Interviewer: What is the target, and where is its site?

Designer: It is a PqqD family protein from Halorubrum. The site spans exposed strands and neighbouring helices. All structures and binding effects here are predictions from computer models, not measurements.

Interviewer: The target sequence is: MIEQHQTMNSANKFAETTTIVAADQCISTVVDGETVILHQDAGEYYSVNEVGTLIWELIQQPQTLDDISRAIVAEYDVAYEQCQRDVSEMLAEMENENLVRLDE

The starting 77-residue minibinder is: LHKYKASLEGFYLWQEKLKEEVKKLKKEGDIERLEEAKRFIEKNFEMFLKYVKENEEDEELVNEIKELYEEVMKLFQ

Structure prediction before any mutation:
């Protein structure tokens, strides 16, 4: 029932071939299993939880949404489609804050 | 994703967390994480000092931050 209400037209904003990589001006470190990120140009701080830390570590090298999603399902008991939606949402937030660079 | 504005309160909060993490990493002998933390701390202080100089006309605060930096960097000796 709940899965039937997930929007089929809520497209993730990332094409299959789009790669995502951490922006060059970001520096980060791990604190208590979470990552703190400093956007050097903006002088703003961000933190991500343990799952977000895995995503952030993966995108230190260019990754597609599929690459990230596969890595997450290998570590967590979650359905691929749900994972891909959640990862897409997180990456969109990162893009809105200029934490990532996209390359098609 | 949690966003924090650059501020005196935010800076001191994160710096205390970082200091405790460095002590932990030293006990664990995690050289790579220690170097990562060191670079982050160096940048964090550099940026915060710039912020304070540009937005606060408080030379005493600037000196306090510089003294804190020297104290924190001793952890890496």
């Amino acid at each position: 029932m709940i899965e039937q209400h997930q929007t089929m037209n809520s497209a993730n904003k990332f094409a299959e071939t789009t790669t995502i990589v951490a922006a060059d001006q970001c520096i980060s470190t791990v604190v208590d299993g979470e990552t703190v990120i400093l956007h050097q140009d903006a002088g703003e701080y961000y933190s991500v939880n343990e799952v977000g830390t895995l995503i952030w570590e993966l995108i230190q090298q260019p990754q597609t949404l599929d690459d990230i999603s596969r890595a997450i399902v290998a570590e967590y008991d979650v359905a691929y489609e749900q994972c891909q939606r959640d990862v897409s949402e997180m990456l969109a937030e990162m893009e809105n804050e200029n934490l990532v660079r996209l390359d098609e | 994703l949690h966003k924090y504005k650059a501020s005196l309160e935010g800076f001191y909060l994160w710096q205390e967390k970082l200091k405790e993490e460095v002590k932990k990493l030293k006990k664990e002998g995690d050289i790579e994480r220690l170097e990562e933390a060191k670079r982050f701390i160096e940048k964090n202080f550099e940026m915060f000092l710039k912020y304070v100089k540009e937005n606060e006309e408080d030379e005493e605060l600037v000196n306090e931050i510089k003294e804190l930096y020297e104290e924190v960097m001793k952890l890496f000796q």

How do they meet?

Designer: The binder's first strand pairs with the target's at Tyr45 and Ser47, while two binder helices cover the target's Ile27 to Val31, Val36 and Leu38. Each variant is compared with the parent, the best design so far.

Interviewer: Would ordering H2R, W14V and N44S give me a better binder?

Designer: No, a worse one is predicted. Binder Trp14 covers the target's Val36, Tyr45 and Ser47, whereas valine reaches only Tyr45. Positions 2 and 44 keep their hydrogen bonds. The lost coverage may matter in this parent, but the changes aren't separated.

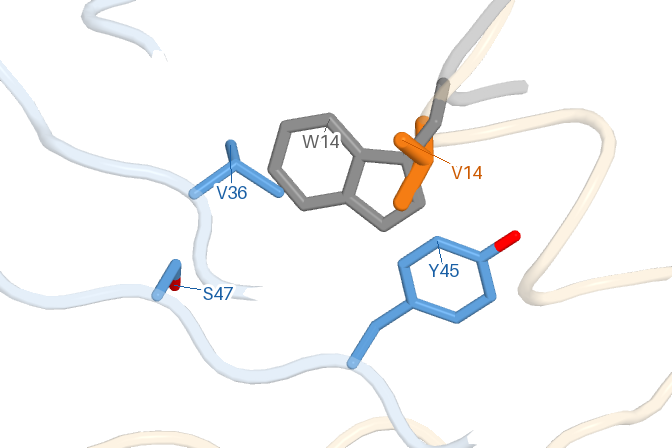
W14V near target Val36, Tyr45 and Ser47, with the old side chain gray, the new orange and the target blue. Only one of the repeated predictions is pictured each time, with dashes for its possible hydrogen bonds; some don't hold up in repeat predictions, and the text doesn't count them.

Interviewer: Does E21M, E36D and R39E improve on the parent?

Designer: It is a predicted step backward. Methionine keeps Glu21's contact with target Val31 but loses its hydrogen bond to the Asp32 backbone. The shorter Asp36 gives up a hydrogen bond to target Thr29, and position 39 hardly participates either way. Those lost bonds may contribute.

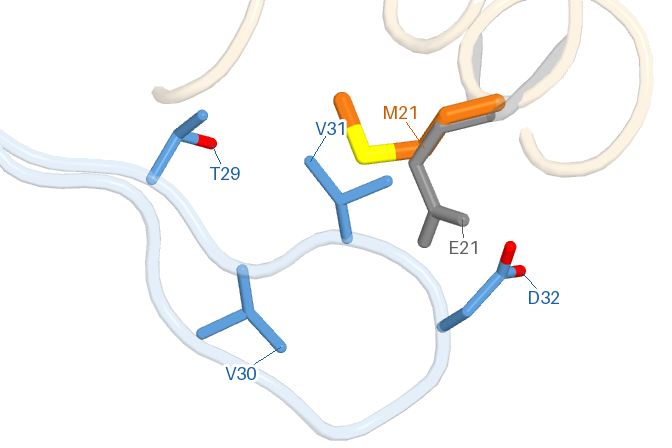
E21M beside target Val31 and Asp32.

Interviewer: How do L1M, Y4S and G10M affect recognition?

Designer: Predicted recognition improves, making this the parent. Like leucine, Met1 contacts the target's Tyr46, Glu93 and Leu99, but its longer, flexible chain adds Val48 and Met94. Met10 meets target Tyr45, which glycine doesn't reach. Ser4 sheds tyrosine's side-chain contacts yet preserves the backbone pairing. The added hydrophobic contact plausibly helps.

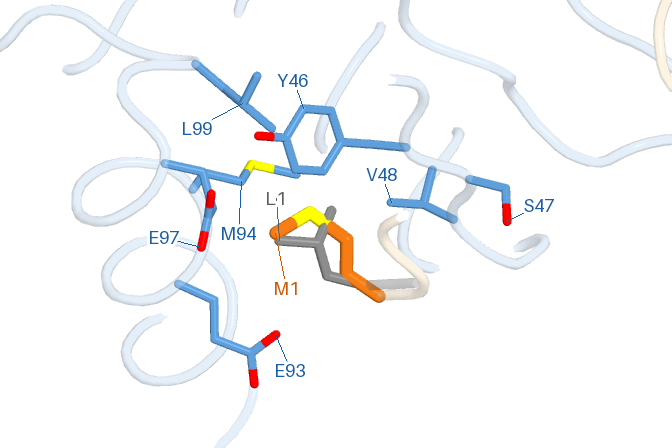
L1M among target Tyr46, Val48, Met94 and Leu99.

Interviewer: Would E36D with A37V make a better binder?

Designer: An equivalent one, by prediction, so the parent stays. Asp36 retains the hydrogen bond to target Thr29 with less packing, and Val37, like alanine, only grazes the surface. Binder Arg33 loses its salt bridge to target Glu57 without evident cost.

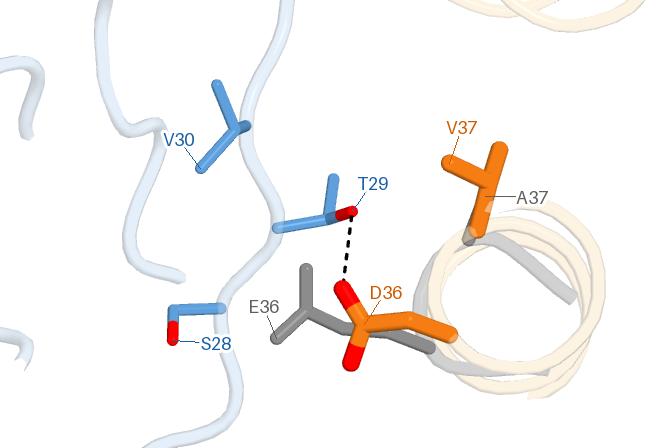
E36D and A37V near target Thr29 and Val30.

Interviewer: Is S4T with E21L an improvement?

Designer: No, it is predicted to be a setback. Thr4 preserves the strand pairing, but Leu21 loses glutamate's bond to the target's Asp32 backbone and only brushes Val30 and Val31. Binder Met10 and Leu18 also lose contacts, suggesting a looser first helix.

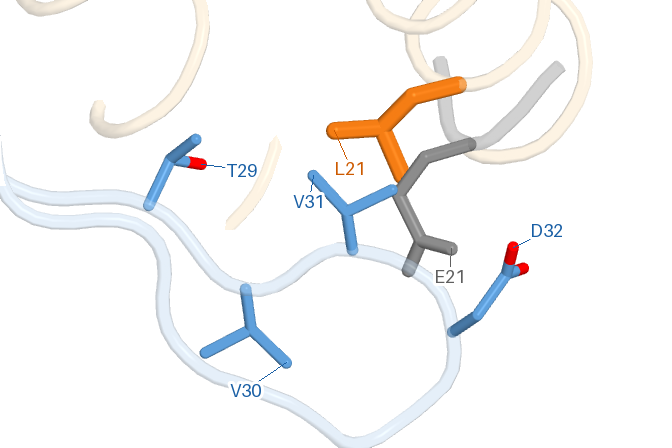
E21L beside target Val30, Val31 and Asp32.

Interviewer: What do H2R and F11Q do to recognition?

Designer: It improves in the model, and both are carried forward. Arg2 keeps histidine's backbone bond to target Ser47, adding another hydrogen bond there and a salt bridge to Glu34. Gln11 rests against target Tyr45, which phenylalanine only skims. Either change could be responsible.

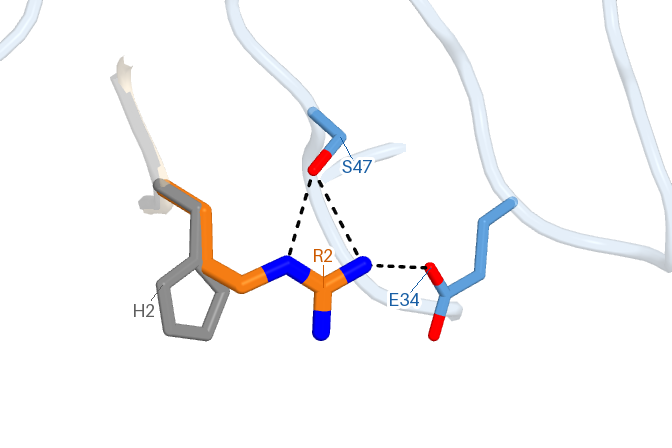
H2R with target Glu34 and Ser47.

Interviewer: Would W14V, K43L and M47F give me a better binder?

Designer: Yes, a better one is expected, and it becomes the parent. Phe47 keeps methionine's contacts with the target's Leu38 and Gly43 and adds Gln40. Leu43 loses lysine's contact with Gln40 but stays on Ile27, a suitably nonpolar partner. Val14 again touches only target Tyr45, so tryptophan is dispensable in this combination. The second helix's hydrophobic face may supply the gain.

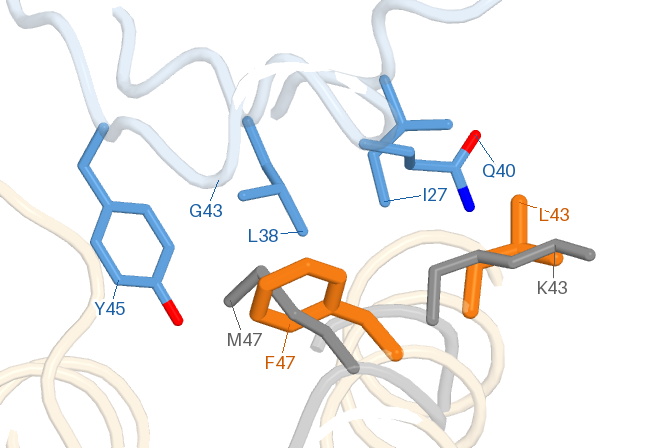
M47F and K43L against target Ile27, Leu38, Gln40 and Gly43.

Interviewer: Does L18F with R33K improve on that?

Designer: No, the prediction is worse. Phe18 reaches the target's Thr29, Val31 and Val36, where leucine makes little contact. But Lys33, though still positive, loses arginine's hold on target Val30 and Glu57, and binder Glu21 loses its bond to the target backbone. These losses may outweigh the added packing.

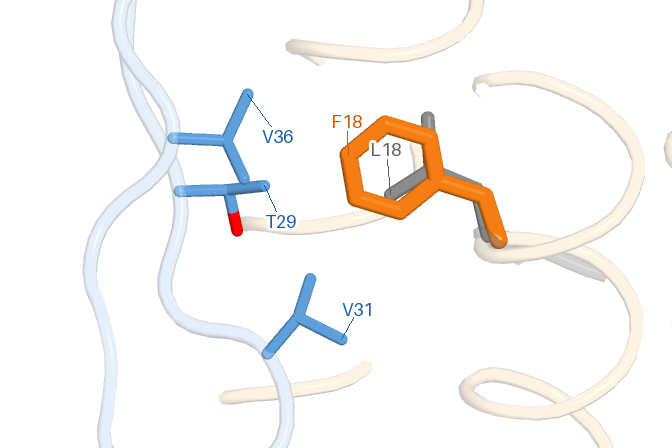
L18F near target Thr29, Val31 and Val36.

Interviewer: How does recognition respond to M1L, R2L and K3P?

Designer: It looks essentially the same in the model, so the parent stays. Leu1 loses the target's Val48 and Leu99 but gains a backbone hydrogen bond to Glu93. Leu2 drops the pairing with target Ser47, and Pro3 still touches Glu44 and Tyr46 but lacks lysine's salt bridge to Glu97. The contacts don't explain why this costs so little.

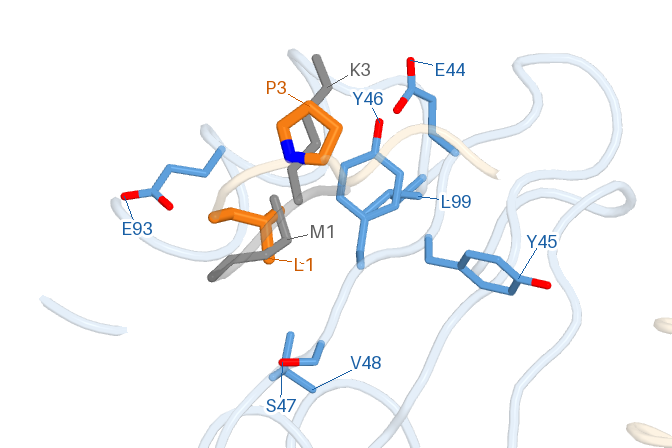
M1L and K3P near target Glu44, Tyr46 and Glu93.

Interviewer: Would ordering M1I, R33V and A37V get me a better binder?

Designer: No, a weaker one is predicted. Branched Ile1 keeps most of methionine's contacts but misses target Leu99. Val33 loses arginine's contacts with target Val30 and Glu57, and Val37 remains marginal. Shorter reach at positions 1 and 33 could explain it.

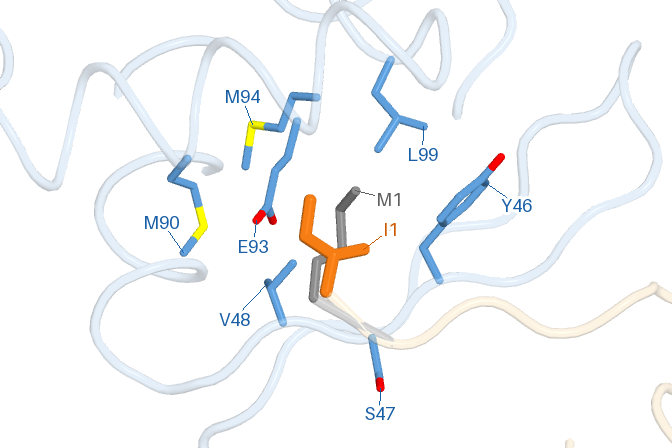
M1I among target Tyr46, Val48, Met94 and Leu99.

Interviewer: Is K3R, R33A and F47E an improvement?

Designer: It is a large predicted step backward. Arg3 adds a salt bridge to target Glu44, but Ala33 leaves the interface. Glu47 loses phenylalanine's contact with target Gly43 and puts a charge against nonpolar Leu38, which is probably unfavourable.

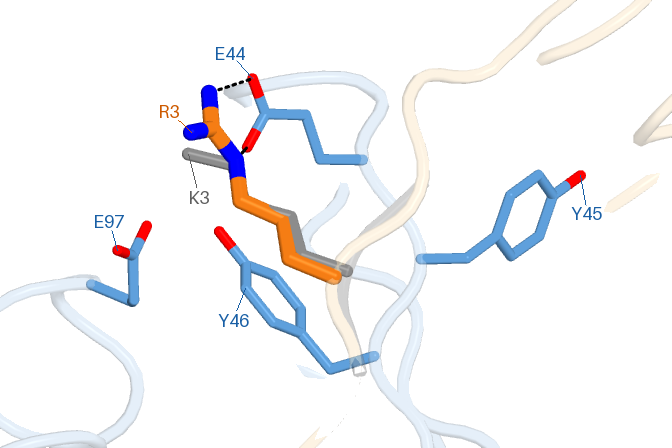
K3R with target Glu44, Tyr46 and Glu97.

Interviewer: What happens to recognition with S4Y, E21S and N44T?

Designer: It is predicted to suffer. Tyr4 adds packing on target Tyr45, while Thr44 trades asparagine's hydrogen bond to that residue for packing there and on Leu38. Ser21 keeps target Val31 but loses the Asp32 backbone bond. The new packing may not repay the lost bonds.

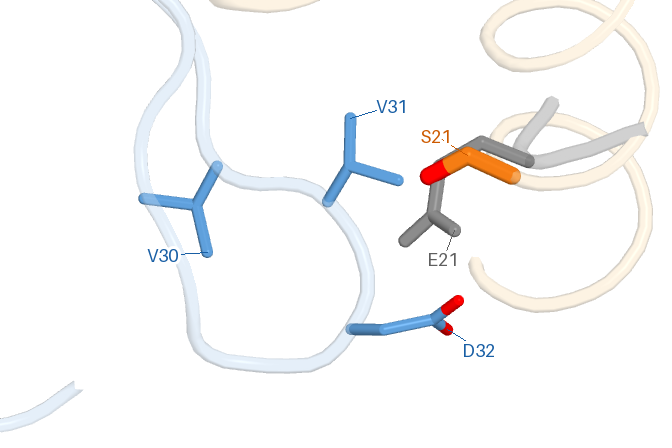
E21S beside target Val31 and Asp32.

Interviewer: Would M1W, K3R and E36I make a better binder?

Designer: No, a far worse one is expected. Trp1 gains the target's Met90 and Glu97 and hydrogen-bonds to Glu93, but abandons Met94 and Leu99. Arg3 again adds a bridge to target Glu44, and Ile36 contacts Thr29 more fully than glutamate. Tryptophan may fit methionine's niche poorly, though the contacts don't explain so large a drop.

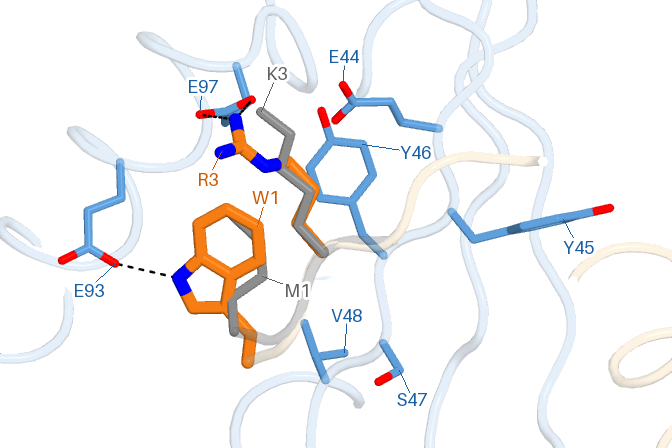
M1W and K3R near target Glu44, Tyr46, Glu93 and Glu97.

Interviewer: Does S4N with N44L improve on the parent?

Designer: No, it falls far behind in the prediction. Asn4 keeps the strand pairing and adds contact with target Tyr45. Leu44 cannot make asparagine's hydrogen bond to that tyrosine and only brushes Leu38. Binder Lys5 and Ala6 lose contacts too, so the fit around the target strand may be disturbed.

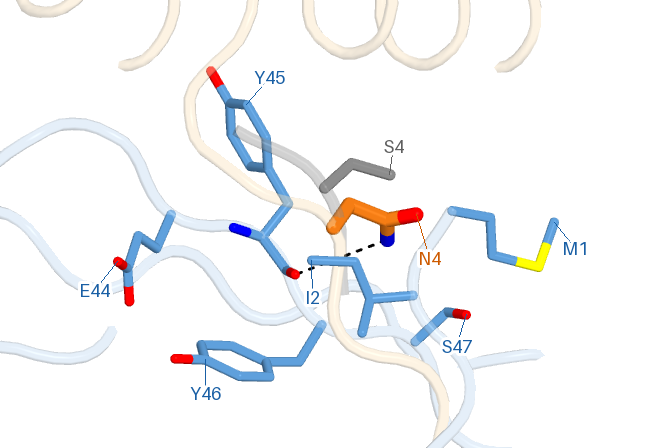
S4N beside target Glu44, Tyr45 and Tyr46.

Interviewer: How do E21Y and N44S affect recognition?

Designer: Predicted recognition is about the same, so neither is kept. Tyr21 swaps the hydrogen bond to the target's Asp32 backbone for one to Val30's, lies along Val30 to Asp32, and removes a negative charge near Asp32. Ser44 loses the bond to target Tyr45. A gain and a loss may cancel.

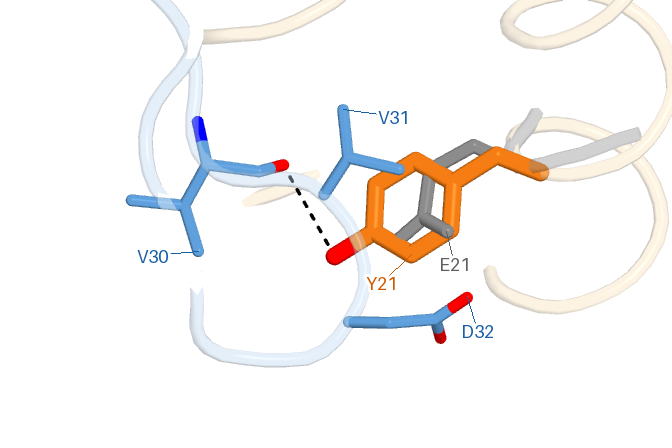
E21Y along target Val30, Val31 and Asp32.

Interviewer: Would M1I with R2E give me a better binder?

Designer: No, the model favours the parent. Ile1 loses the target's Val48 and Leu99. Glu2 keeps the backbone bond to target Ser47 but brings negative charge to an acidic target. Either could hurt.

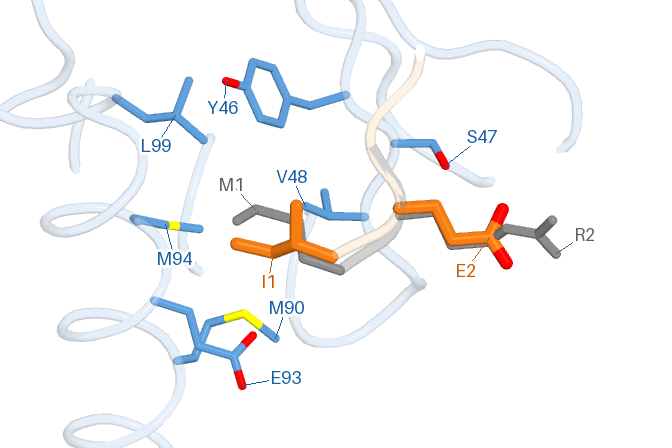
M1I and R2E near target Tyr46, Ser47, Val48 and Leu99.

Interviewer: Which design comes out best overall?

Designer: The one carrying L1M, H2R, Y4S, G10M, F11Q, W14V, K43L and M47F. It is predicted to bind far better than the start, with a confidently modelled interface.

Its sequence is: MRKSKASLEMQYLVQEKLKEEVKKLKKEGDIERLEEAKRFIELNFEFFLKYVKENEEDEELVNEIKELYEEVMKLFQ

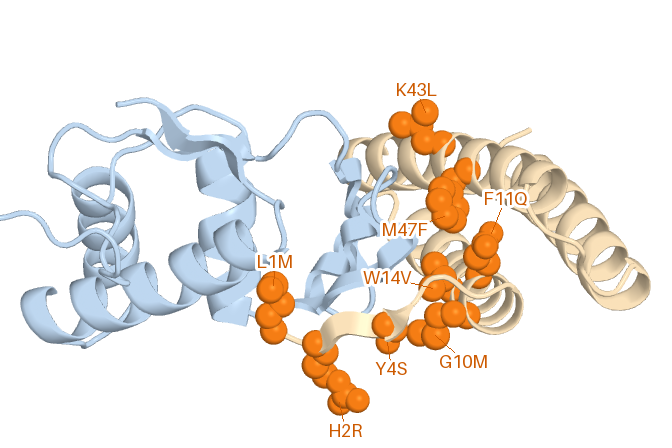
The final complex, with the target pale blue, the binder pale orange and the changed side chains as orange spheres.

Interviewer: What does this target want from a binder?

Designer: The predictions favour a strand, binder positions 2 to 6, hydrogen-bonded along the target's Gly43 to Ser47, with small serine at 4. Flexible Met1 suits the niche formed by target Tyr46, Val48, Met94 and Leu99. Binder Met10, Gln11, Val14 and hydrogen-bonding Asn44 surround target Tyr45, while nonpolar Phe40, Leu43 and Phe47 cover the patch around Ile27 and Leu38. Position 21 seems to need a long side chain that hydrogen-bonds to the target backbone, and position 33 the reach of arginine.

They argue against isoleucine or tryptophan at binder position 1, leucine at 44, and negative charge at 2 or 47. Arginine at 3 appears only in far worse variants, despite its extra salt bridge. Since every variant combines changes, these preferences remain inferences.